User: The target is a DUF6873 domain-containing protein from Oscillospiraceae.

Target sequence: MKRILETPLLPQGKATVAVSSEAVDTIKALKRTGYDVFEIEPNSKLSSPVASHPDCNLLQLDKKTFVCDEDVTPSLISCIEKSNIVNKLTIGKETINDEQVKVYSEKISSPYPGEAAINVKKLDNCIVCNTKYISSSVQAYAAANDLNLYHCNQGYVGCSSVLVNQVAAITDDDSVYETFRRIGLDCLKLSKGQIKLSGYSYGFIGGCCGFIDRNLIAFNGKLSTHGDADKIKSFLSKYNVNYIELSDEPLTDIGGLVPILEEL

Starting nanobody, numbered sequentially: QVQLVESGGALVQPGGSLRLSCAASGFTVSTKWIRWYRQAPGKEREWVAGMYPKDNLKSYEDSVKGRFTISRDDARNTVYLQMNSLKPEDTAVYYCNVWVKGDYWGQGTQVTVSS

The two are predicted to dock like this:
């Protein structure tokens, strides 16, 4: 029996993983490894390569709340309804009902910074984001739930970071690193330029990985292609997090591997 | 009313040890993310250590790892910072902090590491 993740980004069991529909080999690798995949179809308002990136199109705020692009909303609802989740869905409402799953539908569009409207990092008690760029749904959610919004200059906070647990993170961005450290996270800072992204000089660490199971991160490529591979492995080991590599190719940013449902 | 009161700051020699206390009222320490910060003269306040309520998760700033330990006494509603192998660079006013519908800070306690 499946449920929506109790803790966003940090599954307690075998996850259903949101992945760019354009990452065909990654989807095959996940399915072959035994994980269900929710494919994110391209958002018609976003430019390549980010049009189907989960971290630009889909955000879980808590066990009952999603924010996503309007092009993604129908398929997300279908995915949730096919699970053993009995809560009634509410679409387009700003109000949160404790007994209902809410999906706030947004229009997320290019150019930057519009692309970053929901590209945030949600922790239990706060949200790390560029507070000038985030959607009104995220702002309203934070206010309604007494969550602090911690500002950083980087708009792509979700893409540029990996939440290892509630007190530990990895990032390849300087301003995200400084913000995580300021708010009290143990944070590993990586060298930039180590992650492939189609059409760009480089992508971000958070865009090439994500948790797929309790204490298990999947990487979209081979860690040894990253100059800081040993530091990444050591940091994950420090927090008892295991990893798998979905291919022998260089680490490639596909907008993340975003868990949305879990099976205990 | 949310209140935090730090104590235990003192003058200590390099290599010495000190234990700071943060007595809390108006909330239960075991349910909140509680953090220690410090501010040296002429510098910005910086994070030192934190204790997250679930799974007994703790985190430390790099310069204090292995020397400082954060802990909690739920019966006394108090958070501690055990500081060992103190260095002159640790000289600062130490503050505890919590978020409970807003940021709350204690008054701070002065730690001075000097020969």
């Amino acid at each position: 029996m499946k449920r929506i993740l109790e803790t966003p980004l940090l599954p307690q069991g075998k996850a259903t993983v949101a992945v760019s529909s354009e990452a065909v080999d990654t989807i095959k690798a996940l399915k072959r490894t035994g994980y269900d995949v929710f494919e994110i179809e391209p958002n018609s308002k976003l430019s390549s390569p980010v049009a189907s990136h989960p971290d630009c199109n889909l955000l879980q705020l808590d066990k009952k709340t999603f924010v996503c692009d309007e092009d993604v909303t129908p398929s997300l609802i279908s995915c949730i309804e096919k699970s053993n989740i009995v809560n009634k869905l509410t679409i387009g409402k700003e109000t949160i009902n404790d007994e209902q799953v809410k999906v706030y539908s947004e229009k997320i569009s290019s150019p930057y910074p519009g692309e970053a409207a929901i590209n945030v990092k949600k922790l239990d008690n706060c949200i790390v984001c560029n507070t000038k760029y985030i959607s009104s749904s995220v702002q309203a959610y934070a206010a309604a739930n007494d969550l602090n919004l911690y500002h950083c200059n980087q708009g792509y906070v979700g893409c540029s970071s990996v939440l290892v647990n509630q007190v530990a993170a990895i990032t390849d961005d300087d301003s995200v690193y400084e913000t995580f450290r300021r708010i009290g996270l143990d944070c590993l800072k990586l060298s930039k330029g180590q992650i492939k992204l189609s059409g760009y000089s480089y992508g971000f660490i958070g865009g090439c990985c994500g948790f797929i199971d309790r204490n298990l991160i999947a990487f979209n490529g081979k860690l040894s292609t990253h100059g800081d591979a040993d530091k990444i492995k050591s940091f994950l080991s420090k927090y008892n997090v295991n990893y798998i590599e979905l291919s022998d190719e260089p680490l490639t940013d596909i907008g993340g591997l975003v868990p949305i449902l879990e099976e205990l | 009313q949310v209140q935090l009161v730090e104590s235990g700051g003192a003058l200590v020699q390099p290599g010495g040890s000190l234990r700071l206390s943060c007595a809390a009222s108006g909330f239960t320490v075991s349910t909140k993310w509680i953090r220690w910060y410090r501010q040296a003269p002429g510098k910005e306040r910086e994070w030192v250590a934190g204790m997250y309520p679930k799974d007994n998760l703790k985190s430390y700033e790099d310069s204090v790892k292995g020397r400082f330990t954060i802990s909690r006494d739920d019966a006394r509603n108090t958070v501690y910072l055990q500081m060992n192998s103190l260095k002159p660079e640790d000289t600062a006013v130490y503050y505890c902090n919590v978020w409970v519908k807003g940021d709350y800070w204690g008054q701070g306690t002065q730690v001075t590491v000097s020969s």

Advisor: Every structure and binding outcome here is a computer prediction, not a measurement.

User: What does G102R do to the nanobody?

Advisor: Gly102, in CDR3, has no lasting contact with the target. The mutation is computed to be favorable, and this mutant becomes the parent. Arg102 has no lasting contact either, so the contacts leave the gain unexplained.

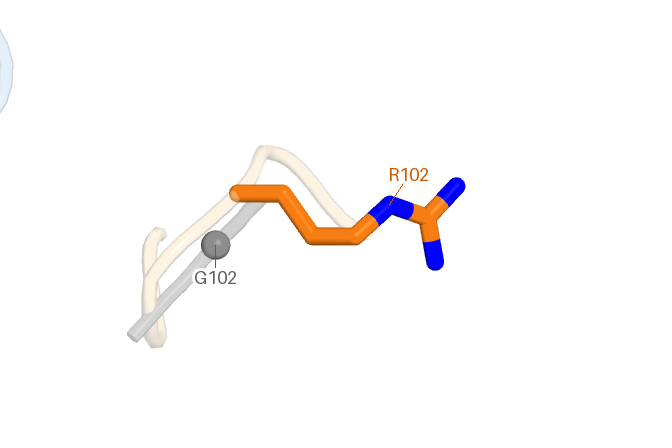
G102R, with the old residue in gray and the new in orange; target residues, otherwise blue, are too distant to appear. These views use one predicted model apiece and draw its polar contacts as dashes; only those that persist from model to model count as bonds in the text.

User: What about K54Y+W99E?

Advisor: Lys54 in CDR2 forms a salt bridge with target Asp124. Trp99 in CDR3 hydrogen-bonds to the target's Asp146 backbone and rests against Leu147 and Asn148. Predicted affinity decreases sharply, so the parent stays. No reliable complex emerges. Losing the salt bridge or placing a carboxylate near Asp146 could be responsible.

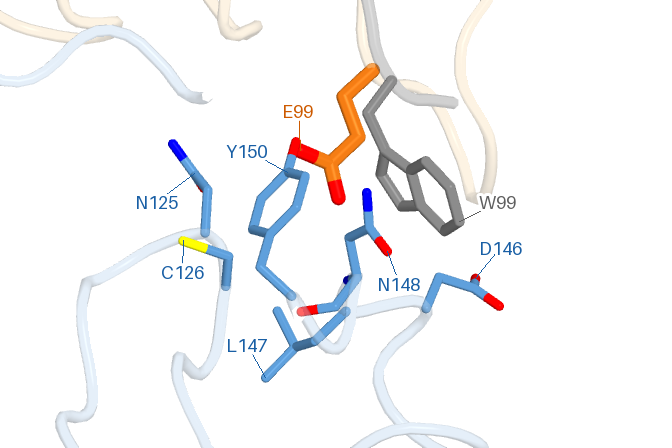
W99E overlaid on the parent's pose, near target Asp146, Leu147 and Asn148.

User: How does S59Y fare?

Advisor: Ser59 in CDR2 touches target Val167 and hydrogen-bonds to the Gly184 backbone. The mutant is a much poorer predicted binder and is dropped. Its placement is uncertain; perhaps this parent cannot accommodate the larger ring.

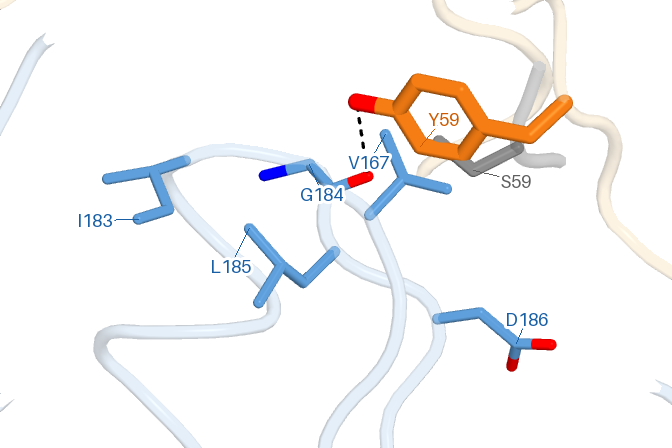
S59Y beside target Val167, Gly184 and Leu185.

User: And L57I?

Advisor: Leu57 in CDR2 lies against target Asn165 and Val167. The mutation is computed to be strongly unfavorable, so leucine stays. There is no dependable structure to inspect, but branching closer to the backbone may fit poorly in this parent.

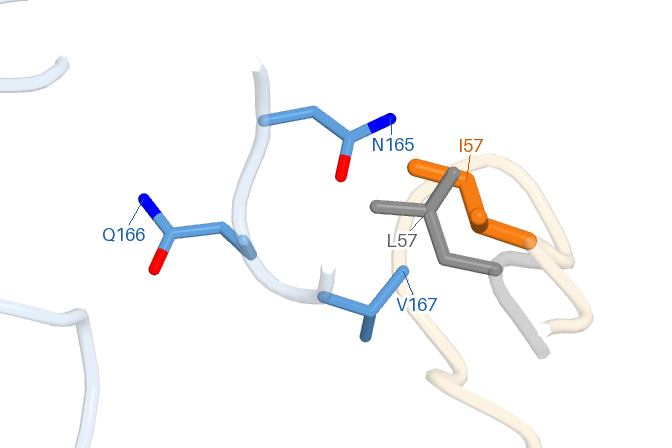
L57I near target Asn165, Gln166 and Val167.

User: What happens with K54N+L57M?

Advisor: Lys54 pairs with target Asp124, while Leu57 touches target Asn165 and Val167. Predicted affinity decreases greatly, and neither mutation is kept. No binding mode is well supported. Neutral asparagine cannot preserve the salt bridge, a plausible cost, though methionine may also contribute.

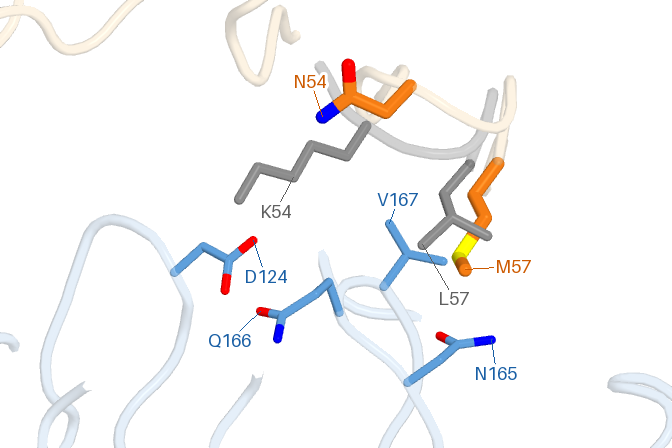
K54N+L57M with target Asp124, Asn165 and Val167.

User: What about S59Y+W99L?

Advisor: Ser59 contacts target Val167 and Gly184, and Trp99 contacts target Asp146, Leu147 and Asn148. This mutant is a better predicted binder and becomes the parent.

Tyr59 keeps the Gly184 backbone hydrogen bond and spreads over target Val167, Gly184 and Leu185. Leu99 touches target Asn125. Framework Tyr37 gains hydrogen bonds to the target backbone at Ile183 and Gly184, and framework Trp47 reaches target Asp186. Binder Trp33, Arg35 and Leu57 lose contact with target Gly184, Tyr150 and Asn165, respectively. Since S59Y alone is computed to be unfavorable, the smaller residue at 99 may let the interface shift to admit tyrosine.

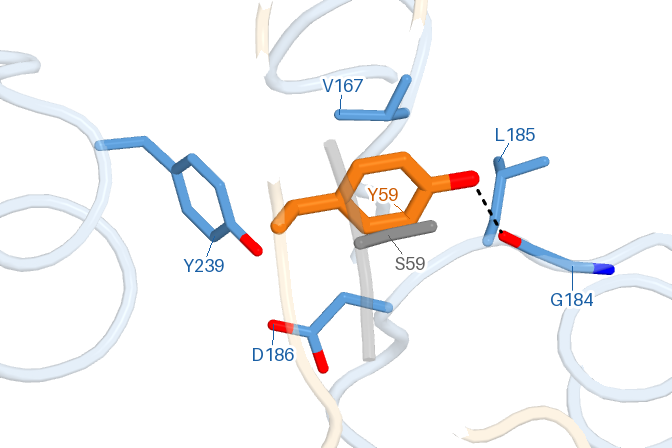
S59Y among target Val167, Gly184, Leu185 and Asp186.

User: How about W33F+L99Y?

Advisor: Trp33 in CDR1 sits against target Ile183 and Leu185, and Leu99 against target Asn125. The pair is computed to be highly unfavorable and is discarded. With no trustworthy complex, reduced hydrophobic coverage at 33 and renewed bulk at 99 both remain possible causes.

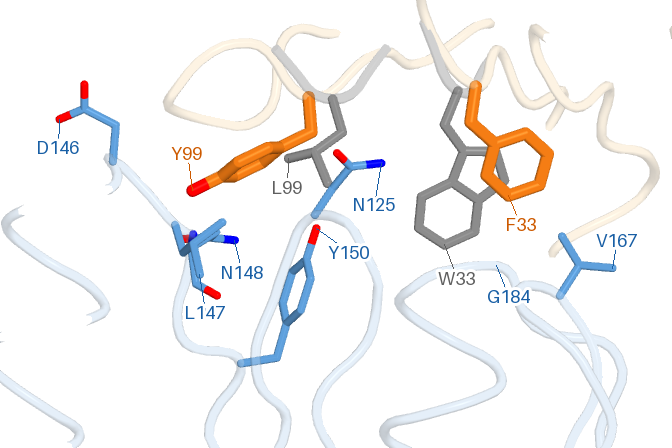
W33F+L99Y overlaid on the parent's pose, near target Asn125, Asn148 and Gly184.

User: What does L57I do in this parent?

Advisor: Leu57 now touches only target Val167. Predicted affinity is essentially unchanged, and the parent stays. Ile57 just grazes Val167, while binder Trp33 regains target Gly184. The rearranged interface apparently tolerates a shape that the earlier one does not.

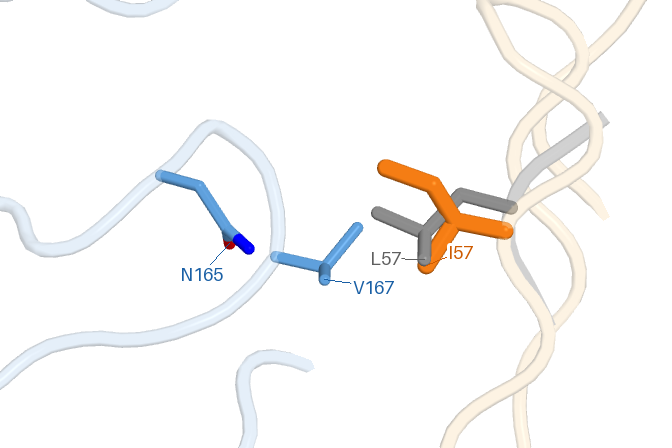
L57I beside target Asn165 and Val167.

User: And Y52F+Y59T?

Advisor: Tyr52 in CDR2 hydrogen-bonds to target Asp124 and leans on Gln166 and Val167. Tyr59 covers target Val167, Gly184 and Leu185. This is a far poorer predicted binder, so both tyrosines remain. Its binding mode is unresolved. Phenylalanine lacks the hydroxyl for Asp124 and threonine covers less surface, so either loss could matter.

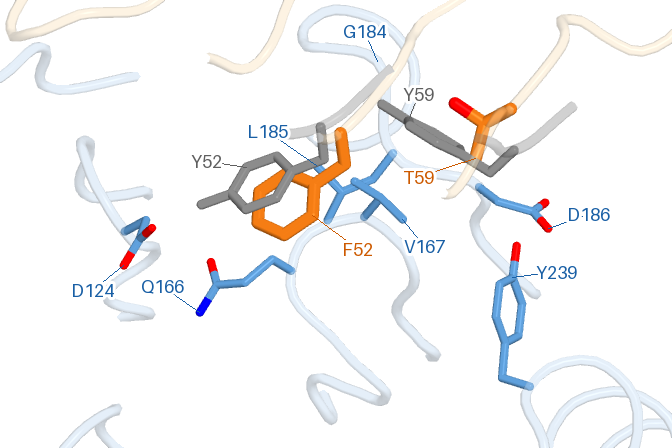
Y52F+Y59T with target Asp124, Gln166, Val167 and Gly184.

User: What comes of R35Y?

Advisor: Arg35 in CDR1 hydrogen-bonds to the target's Ile183 backbone and touches Gly184. Predicted affinity decreases steeply, and arginine is retained. No convincing complex forms; a rigid ring probably cannot reproduce arginine's flexible reach to a backbone carbonyl.

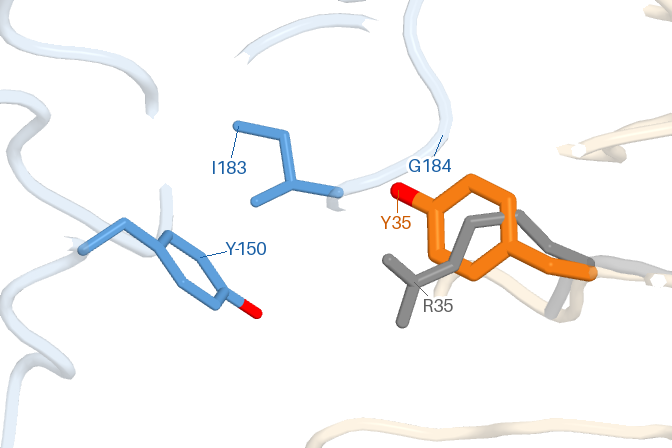
R35Y overlaid on the parent's pose, near target Tyr150, Ile183 and Gly184.

User: How does D103M compare?

Advisor: Asp103 in CDR3 rests against target Tyr150 and hydrogen-bonds to it. The mutation is computed to be very unfavorable and is not kept. The mutant's placement is unclear, but methionine is a poor hydrogen-bond acceptor and likely forfeits that link.

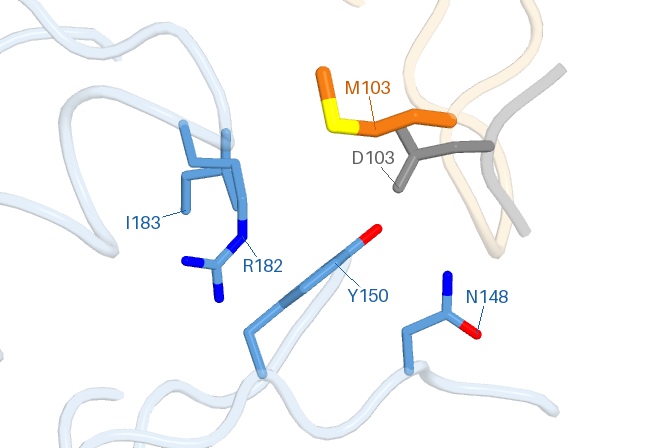
D103M near target Asn148 and Tyr150.

User: What about R35L+L57I?

Advisor: Arg35 engages target Ile183 and Gly184, and Leu57 meets target Val167. The mutant is a much poorer predicted binder, leaving the parent in place. It has no reliable bound structure. Because L57I alone is tolerated here, the likelier cause is Leu35, whose side chain cannot hydrogen-bond.

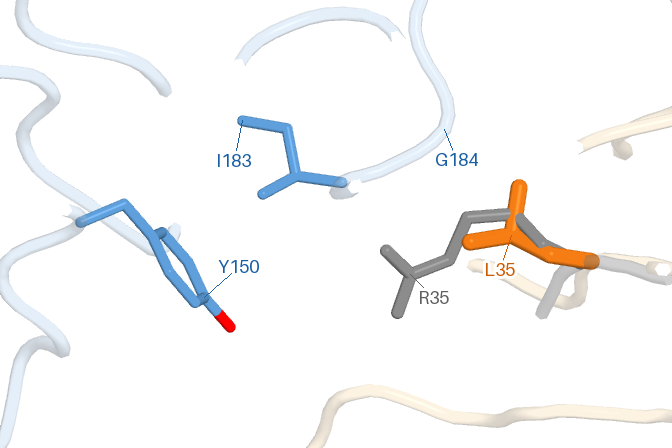
R35L beside target Tyr150, Ile183 and Gly184.

User: And R35G+L99I?

Advisor: Arg35 bonds to the target's Ile183 backbone, and Leu99 touches target Asn125. Predicted affinity decreases sharply, and both mutations are dropped. The complex is again uncertain. Losing arginine's hydrogen bond would fit the other results at 35, although Ile99 may add a cost.

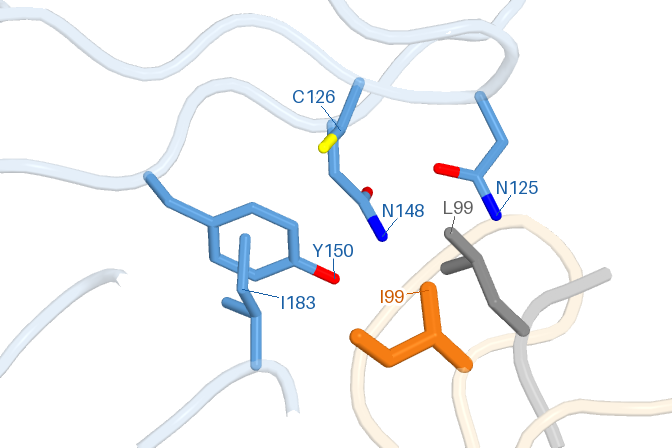
L99I near target Asn125, Asn148 and Tyr150.

User: What does D55I+L57I do?

Advisor: Asp55 in CDR2 has no persistent target contact, and Leu57 touches target Val167. The pair is computed to be favorable and is carried forward.

Ile55 settles against target Asn165 and Gln166, and Ile57 against target Val167 and Tyr239. Binder Trp33 adds contact with target Val167 and Gly184, and binder Lys54 now also nestles against target Asp124. Since L57I alone changes little in this parent, the gain probably comes from Ile55 covering more target surface, possibly in cooperation with Ile57.

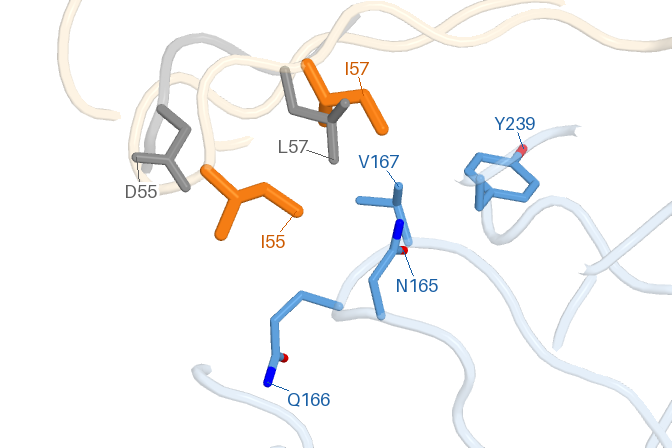
D55I+L57I with target Asn165, Gln166, Val167 and Tyr239.

User: Which design is best overall?

Advisor: The one carrying D55I+L57I+S59Y+W99L+G102R is a far better predicted binder than the start, with a confidently modelled interface.

Its sequence: QVQLVESGGALVQPGGSLRLSCAASGFTVSTKWIRWYRQAPGKEREWVAGMYPKINIKYYEDSVKGRFTISRDDARNTVYLQMNSLKPEDTAVYYCNVLVKRDYWGQGTQVTVSS

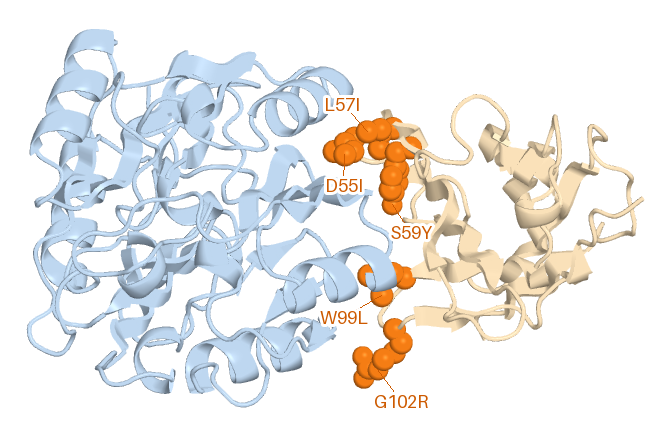
The whole complex, target pale blue and binder pale orange, with side chains that differ from the start as orange spheres.

User: What does this target want from a binder?

Advisor: The predictions favor aromatic side chains at binder positions 33, 47 and 59, covering the target patch around Val167, Gly184 and Leu185. Binder Arg35, Tyr37 and Tyr59 supply hydrogen bonds to the target backbone from Arg182 to Gly184, though Tyr37 and Trp47 are never varied.

Around that core, they favor polar partners: Tyr52 and Lys54 for target Asp124, and Asp103 for target Tyr150. They also favor isoleucines together at 55 and 57, Leu99 alongside Tyr59, and, for unclear reasons, Arg102.

They argue against replacing Arg35, putting methionine at 103, or combining Tyr59 with Trp99. Changes at 33, 52 and 54 look risky too, although that evidence comes only from double mutants. Judge positions 57 and 59 in context, since their predicted effects depend on the rest of the binder.